The starting design is a 75-residue minibinder that lays two helices and two loop segments against its target, a carrier domain-containing protein.

Target sequence: MSNFISNLLSTLSFSEKKQAAVELNEDSIKHWLVQKMGALLKIDPSQVDTARSFESYGLDSLVAVKVAGDLEKFMEQRLSPALLFEYSSIDDLSKYLANELTTSEV

Starting binder: RIADRNRSVAQLRRDRRLISKAIRGIKRHIRRLVAAGKEDDEHGNELGMPVATQRRHLAELQADLANLERRLAAA

Modelled complex:
């Protein structure tokens, strides 16, 4: 009796934890950031200018820390919030992060 | 690292302003969560992360600010 249920629970629990893989590249990071900015600004993502700085959109410094934390979860890597100030547009940030992924995985 | 990028004094001053504001905001937010006993909340706070993670980000920003201050003093 307990062998059957115990085996099922172990198998399901172990295998389900690892299936949220997302292909990480410049385009997927850019897409994530566009969706995030649209949600924050409450505008259609297609209206988000990826070359425009986060500050010029009125992004609060604390909101930038939140976005960095959410991005860290998406990318499954630790990210300094200062990156959003240094790479101040979606284009700049996504290009930088994609390059870091390529360099780090070698 | 990104800190090695060649940046103008105006860009460094802008970064200092933004980082300083973020530091003050995170400190205030951590104080509120600790006072409310919500240190372990992940999704129920404005930053979407537990206080331990917020403290790590705070320390990173404080280090970045110290580096920026040295660069501005040398400029």
């Amino acid at each position: 009796m307990s062998n059957f249920i115990s085996n099922l629970l172990s198998t399901l629990s172990f295998s389900e934890k690892k299936q949220a893989a997302v292909e990480l590249n410049e385009d997927s990071i850019k897409h994530w950031l566009v969706q995030k900015m649209g949600a924050l600004l409450k505008i259609d993502p297609s209206q988000v200018d990826t070359a425009r700085s986060f500050e010029s959109y009125g992004l609060d410094s604390l909101v930038a820390v939140k976005v960095a934390g959410d991005l860290e979860k998406f990318m499954e890597q630790r990210l300094s919030p200062a990156l959003l100030f240094e790479y101040s547009s979606i284009d700049d940030l996504s290009k930088y992060l994609a390059n870091e992924l390529t360099t780090s995985e070698v | 690292r990104i800190a090695d990028r060649n940046r103008s004094v105006a860009q460094l001053r802008r970064d200092r302003r933004l980082i300083s504001k973020a530091i003050r905001g995170i400190k205030r937010h951590i104080r509120r969560l600790v006072a409310a006993g919500k240190e372990d909340d992940e999704h129920g706070n404005e930053l979407g992360m537990p206080v331990a993670t917020q403290r790590r980000h705070l320390a990173e920003l404080q280090a970045d600010l110290a580096n920026l201050e040295r660069r501005l003093a040398a400029a």

On the binder's first helix, L18, I19 and A22 gather around the target's F85, with L18 and A22 also reaching target S61. On the second helix, H57 and L61 rest against the target's P81. The binder's N-terminal loop lies by target E86, Y87 and Y96, while the loop between its helices meets target L62, V65, K66 and K73.

All structures and binding outcomes here are computer predictions, not measurements. Each step edits the parent sequence, meaning the best design so far, and is judged against it.

Step 1 makes the edit D15L in the first helix, a predicted improvement in binding over the parent sequence. The aspartate only grazes the target's F85 and E86, whereas leucine settles against both. A hydrophobic side chain probably suits this spot better than a negative charge next to an aromatic ring and another acid. Although binder R17 loses its salt bridge to target E55, D15L is carried forward.

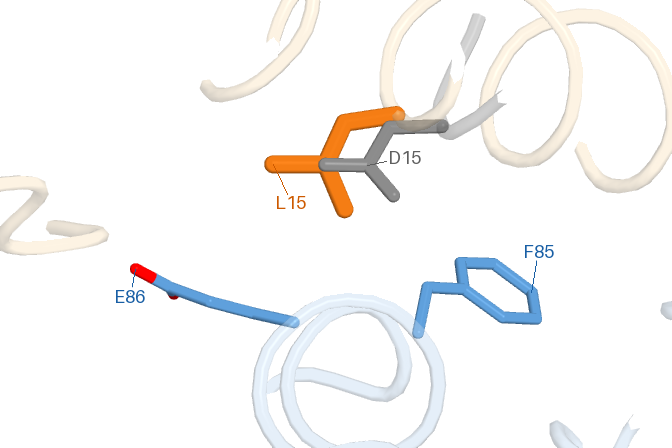
D15L beside target F85 and E86, with the old side chain in gray, the new one in orange and target residues in blue. These views use one predicted model apiece and draw its polar contacts as dashes; the text counts only contacts that most of the models share.

Step 2 tries K21T, also in the first helix, and the predicted affinity is essentially unaltered. Lysine and threonine both lie against the target's S61, which suggests that this contact needs neither the length nor the charge of lysine. The parent sequence keeps K21.

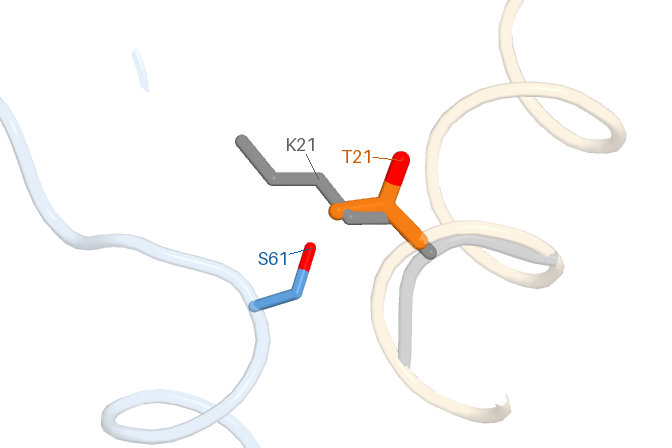
K21T shown next to the target's S61.

Step 3 is A22D, and according to the prediction this variant binds far worse than the parent sequence. The alanine, on the first helix, sits against the target's F85. With aspartate there, the binder cannot be placed reliably, so there are no new contacts to read. A likely reason is the cost of stripping water from a charged group to fit it into a tight, mostly nonpolar space. Alanine stays.

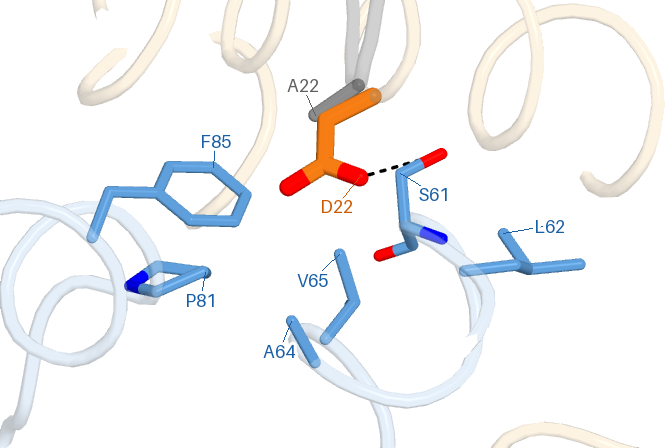
The A22D site with target S61, L62, A64, V65, P81 and F85.

Step 4 pairs R7F with K21E, and the variant gains a great deal of predicted affinity. In the N-terminal loop, R7 gives up a salt bridge to target E86, which the phenylalanine only brushes. On the first helix, E21 forms a hydrogen bond to target S61, where lysine simply made contact.

Elsewhere, binder R1 and I2 gain backbone hydrogen bonds to target E86 and binder R5 moves against it, while binder L15 loses contact with it. A better-seated loop may explain the gain, but this step cannot divide the credit between the edits. Both join the parent sequence.

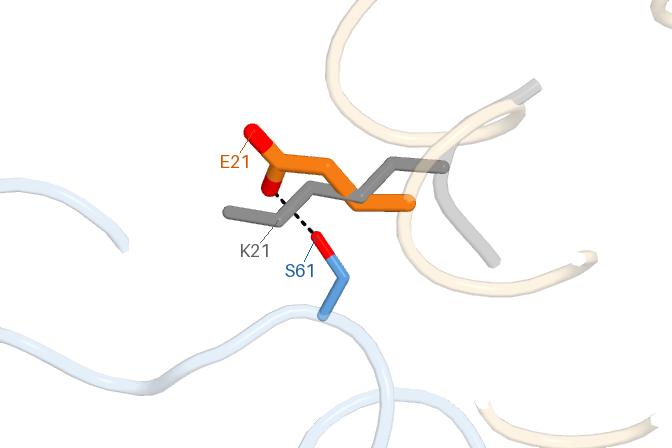
K21E shown with the target's S61.

Step 5 combines R5Y and R56D, and predicted binding is much lower. In the parent sequence, loop residue R5 holds target E86 through a salt bridge and a hydrogen bond to its backbone, and leans on target Y87. R56, on the second helix, pairs with target E72 while lying near the like charge of target R78. The variant has no dependable modelled placement. Removing those charge pairs could be responsible, though neither edit is tested alone, and both are dropped.

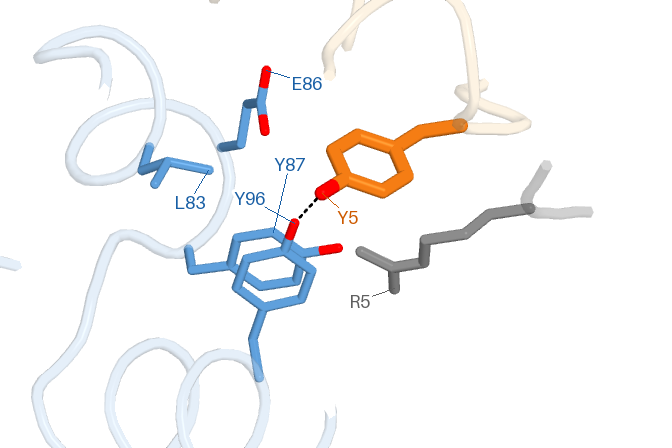
The R5Y site with target L83, E86, Y87 and Y96.

Step 6 brings in F7L and M49Y, and binding is expected to decrease relative to the parent sequence. Leucine at position 7 loses even the light touch that phenylalanine had on target E86. In the loop between the helices, M49 hardly reaches target G69, whereas tyrosine lies along target K66, G69 and K73 and hydrogen bonds to G69 and D70. Meanwhile, binder G48 loses its backbone hydrogen bond to target K73. Added contacts need not make a better design, and neither edit is kept.

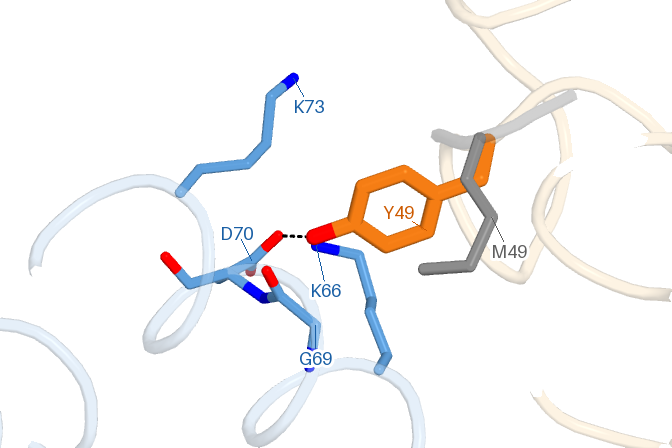
M49Y among the target's K66, G69, D70 and K73.

Step 7, E21T, is neither a gain nor a loss in predicted binding. Threonine replaces the glutamate's hydrogen bond to target S61 with simple contact, so that bond appears to add little. Since threonine also matched lysine here, R7F looks the likelier source of the gain in step 4, although the evidence is indirect. E21 remains.

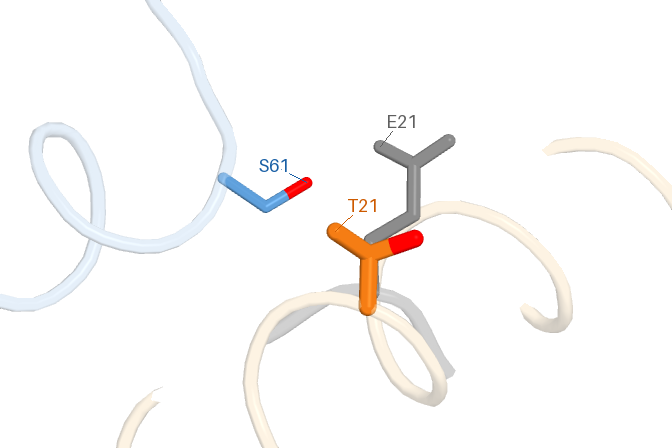
E21T beside the target's S61.

Step 8 places I2W in the N-terminal loop, and predicted affinity is badly compromised. Isoleucine rests on target E86 and makes a backbone hydrogen bond to it. Tryptophan contacts target A82 instead, and binder R1 also loses its backbone bond to E86. The bulky ring seems to pull the tip of the loop out of position, a cost that a new salt bridge from binder E42 to target K73 does not offset. The edit is discarded.

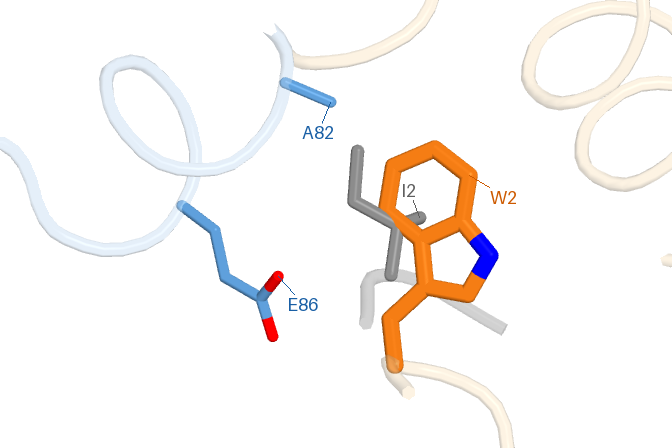
I2W with the target's A82 and E86.

Step 9 joins L15I to E60D, and the prediction has this variant binding worse than the parent sequence. Isoleucine at position 15 still touches target F85, as leucine did. On the second helix, E60 lies against target P81, but the shorter aspartate trades that contact for a salt bridge with target R78. Binder R1 and R5 also lose some of their hold on target E86. Either edit could be at fault, and neither is carried forward.

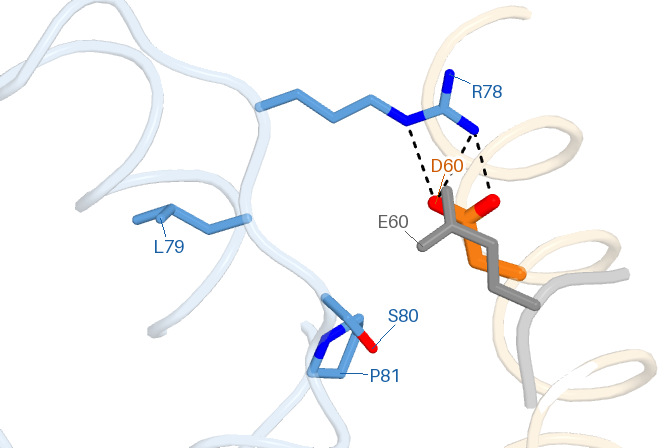
E60D alongside target R78, L79, S80 and P81.

Step 10 makes H57V on the second helix, and the binder gains predicted affinity. Histidine and valine both sit against the target's P81, and the only change elsewhere is that binder R56 stops leaning on target R78. The contacts do not clearly explain the gain, though a compact nonpolar side chain may suit the proline ring better than a polar imidazole does. H57V enters the parent sequence.

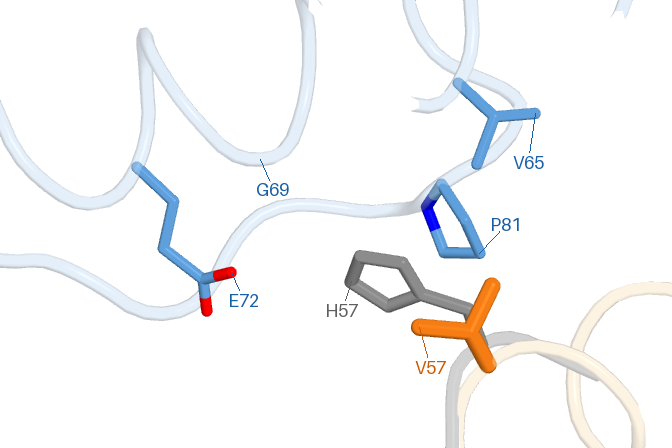
H57V with target V65, G69, E72 and P81.

Step 11 couples A22V with E46R, and computed binding is far lower. Valine touches target S61 and F85, just as alanine does. In the middle loop, E46 only skims target L62 and K66, while arginine rests on L62 and forms a salt bridge with target D60. However, binder R1 loses its backbone bond to target E86, and binder R5 its salt bridge. The extra bulk of valine may shift the binder, but the arginine could contribute too. Both edits are set aside.

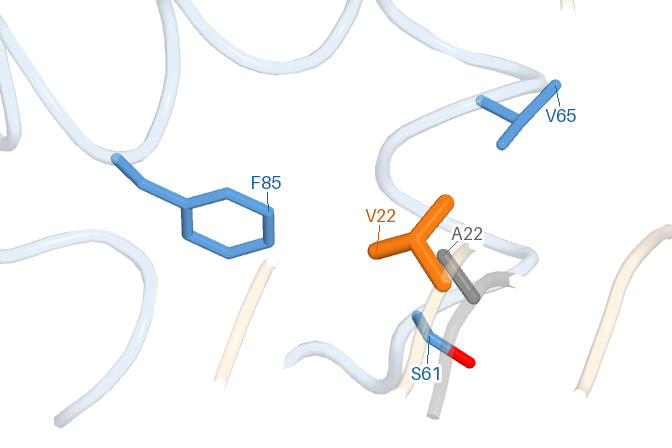
A22V next to target S61, V65 and F85.

Step 12 introduces L18F, and binding is expected to fall sharply relative to the parent sequence. Leucine, on the first helix, presses against target F85 and makes a backbone hydrogen bond to target S61. Phenylalanine gives up both interactions and lies against target S61 and A64. Nearby, binder R14 loses its links to target E55 and the backbone of F85. The ring apparently cannot fit where leucine does, and L18 stays.

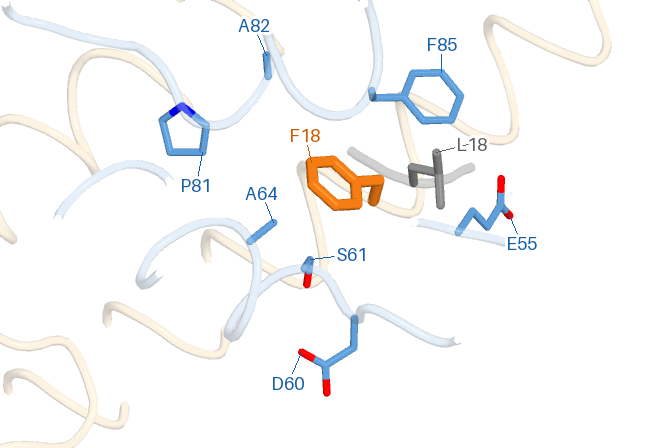
L18F surrounded by target residues including E55, S61, A64 and F85.

Step 13, E60S, is a large setback in predicted binding. Glutamate reaches the target's P81, whereas serine makes only glancing contact with target S80. Farther away, binder R5 loses its salt bridge and hydrogen bond to target E86. Glutamate has a short hydrocarbon stretch below its charge, and that stretch may be what covers the proline. The parent sequence is unchanged.

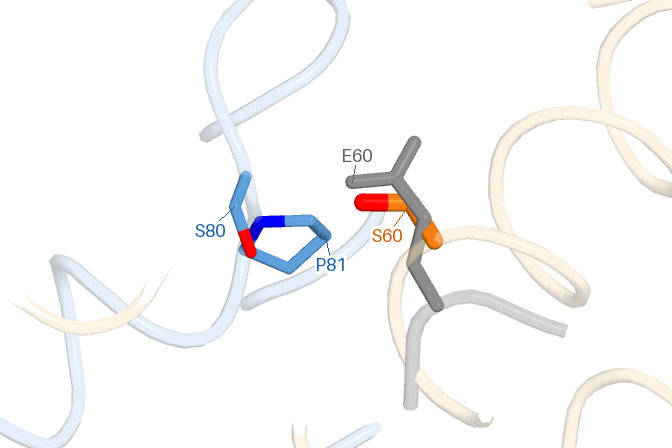
E60S beside the target's S80 and P81.

Step 14 tests R56L, which leaves predicted affinity about where it was. In the current parent sequence, the arginine sits near target R78, another positive charge, and leucine has no lasting contact with the target. Removing the possible repulsion brings no clear benefit, so position 56 seems to contribute little in this setting. The arginine is retained.

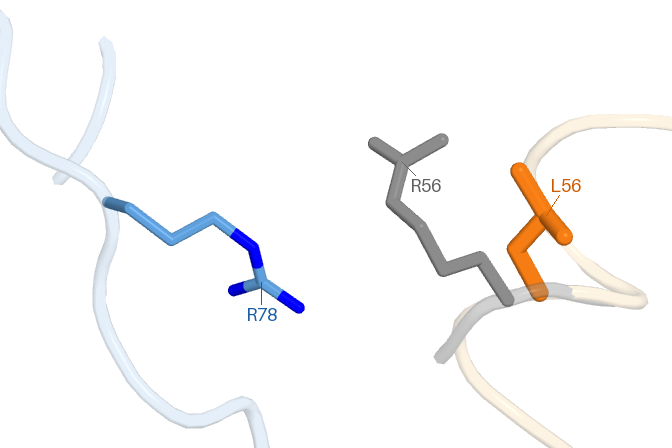
R56L shown with the target's R78.

Step 15 changes the first helix with L15M and L18T, and the variant is predicted to bind far worse than the parent sequence. Methionine at position 15 leaves target F85 for E86. Threonine at 18 keeps the backbone hydrogen bond to target S61 and still touches F85, but offers less nonpolar surface. Binder R14 and A22 lose their contacts with F85 as well. Poorer coverage of that ring is a plausible joint effect, and neither edit is kept.

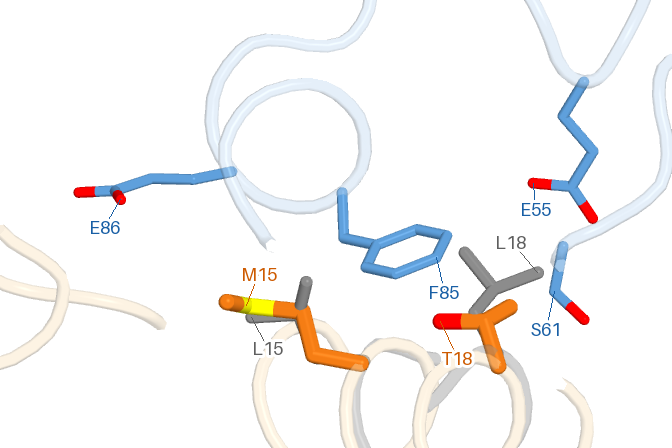
L18T and L15M with target E55, S61, F85 and E86.

Step 16 makes the loop edits R5K and E42R, and the binder suffers a large loss of predicted affinity. Lysine preserves the charge at position 5, yet exchanges the arginine's grip on target E86 for a hydrogen bond to target Y87. At position 42, a salt bridge with target K73 gives way to positive charges side by side. Both changes look unfavorable, and their shares cannot be separated. The parent sequence keeps R5 and E42.

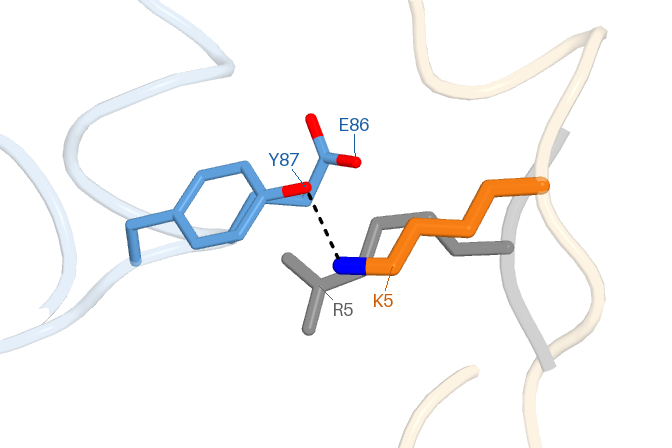
R5K next to the target's E86 and Y87.

Step 17 is A22G, for which modelled binding is much lower. Without the alanine's methyl group, this position loses target F85 and scarcely meets target S61. Binder I26 also comes away from target L62, and binder E60 from target P81. Glycine probably leaves a gap at the interface, and its flexibility may weaken the helix too. The edit is dropped.

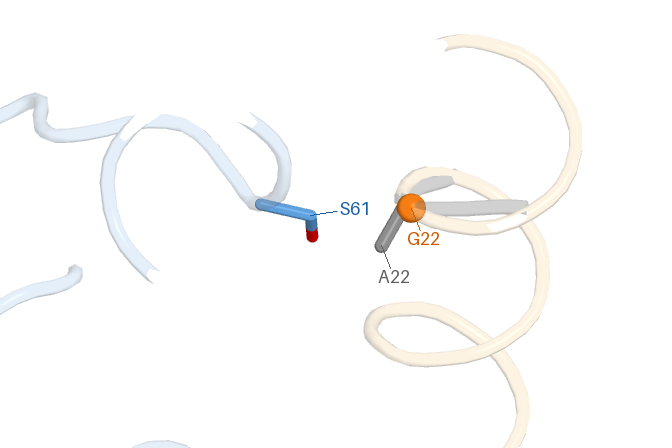
A22G near target S61, with the old binder laid onto the new pose.

Step 18 takes E60D on its own, and binding is expected to drop steeply relative to the parent sequence. As in step 9, aspartate leaves target P81 and forms a salt bridge with target R78. Binder R5 also loses its salt bridge to target E86. With the charge unchanged, this result and E60S together suggest that the reach of glutamate is what matters. E60 stays.

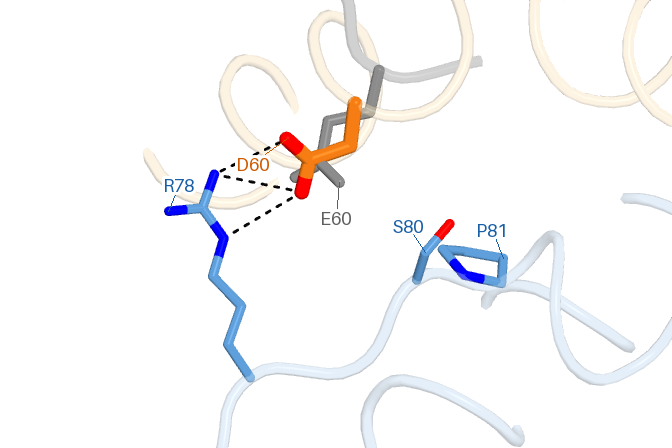
E60D with the target's R78, S80 and P81.

Step 19 tries A22N, a major move backward in predicted binding. Where alanine fits against target S61 and F85, asparagine leaves the binder without a trustworthy placement. Asparagine is neutral, so charge alone is unlikely to explain the similar result with aspartate. A snug site with room for just a methyl group would account for every variant tried here. The edit is not kept.

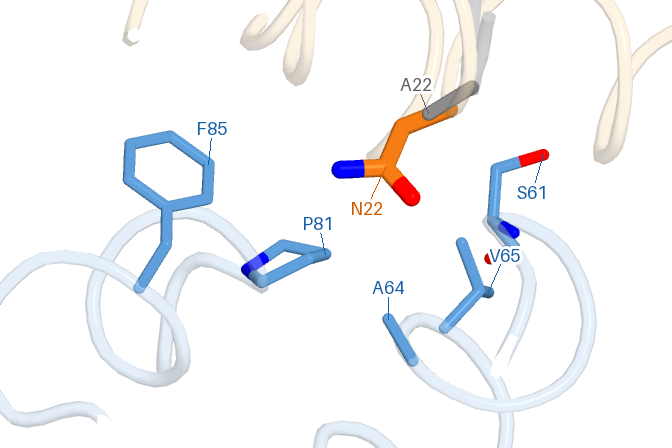
The A22N site with target S61, A64, V65, P81 and F85.

The best design overall is the one from step 10. It carries R7F, D15L, K21E and H57V, has a confidently modelled interface, and is predicted to bind far better than the starting design.

Final binder: RIADRNFSVAQLRRLRRLISEAIRGIKRHIRRLVAAGKEDDEHGNELGMPVATQRRVLAELQADLANLERRLAAA

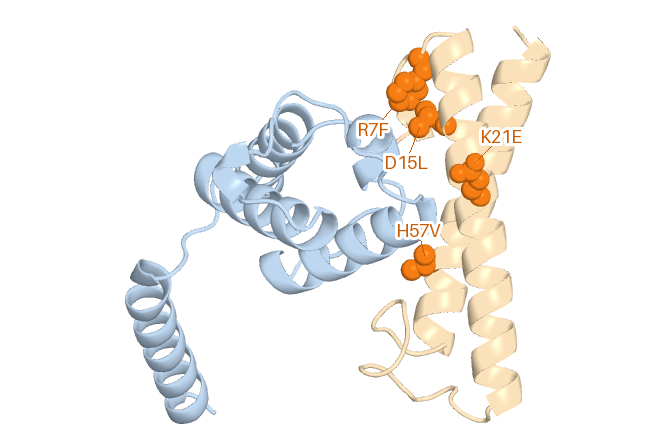
The whole final complex, with the target in pale blue, the binder in pale orange and side chains that differ from the start as orange spheres.

Against this target, the predictions favor a closely fitted nonpolar cluster around target F85, built from binder L15, L18, I19 and A22. Size appears to matter as much as hydrophobicity: alanine is preferred at 22 over glycine or larger polar residues, and leucine at 18 over phenylalanine. At the target's P81, they favor valine at binder position 57 and the full length of glutamate at 60, alongside L61.

Around that core, the favored designs hold target E86 with the binder's N-terminal loop, using the backbone of R1 and I2 and the side chain of R5. They also carry F7 and pair binder E42 with target K73, although positions 5, 7 and 42 are only tested in combined edits. Binder positions 21 and 56 look more forgiving, accepting threonine and leucine respectively. The predictions argue against acidic side chains facing target F85, a bulky ring at binder position 2, and any new salt bridge or hydrogen bond that comes at the expense of the fit around the target's P81, F85 and E86.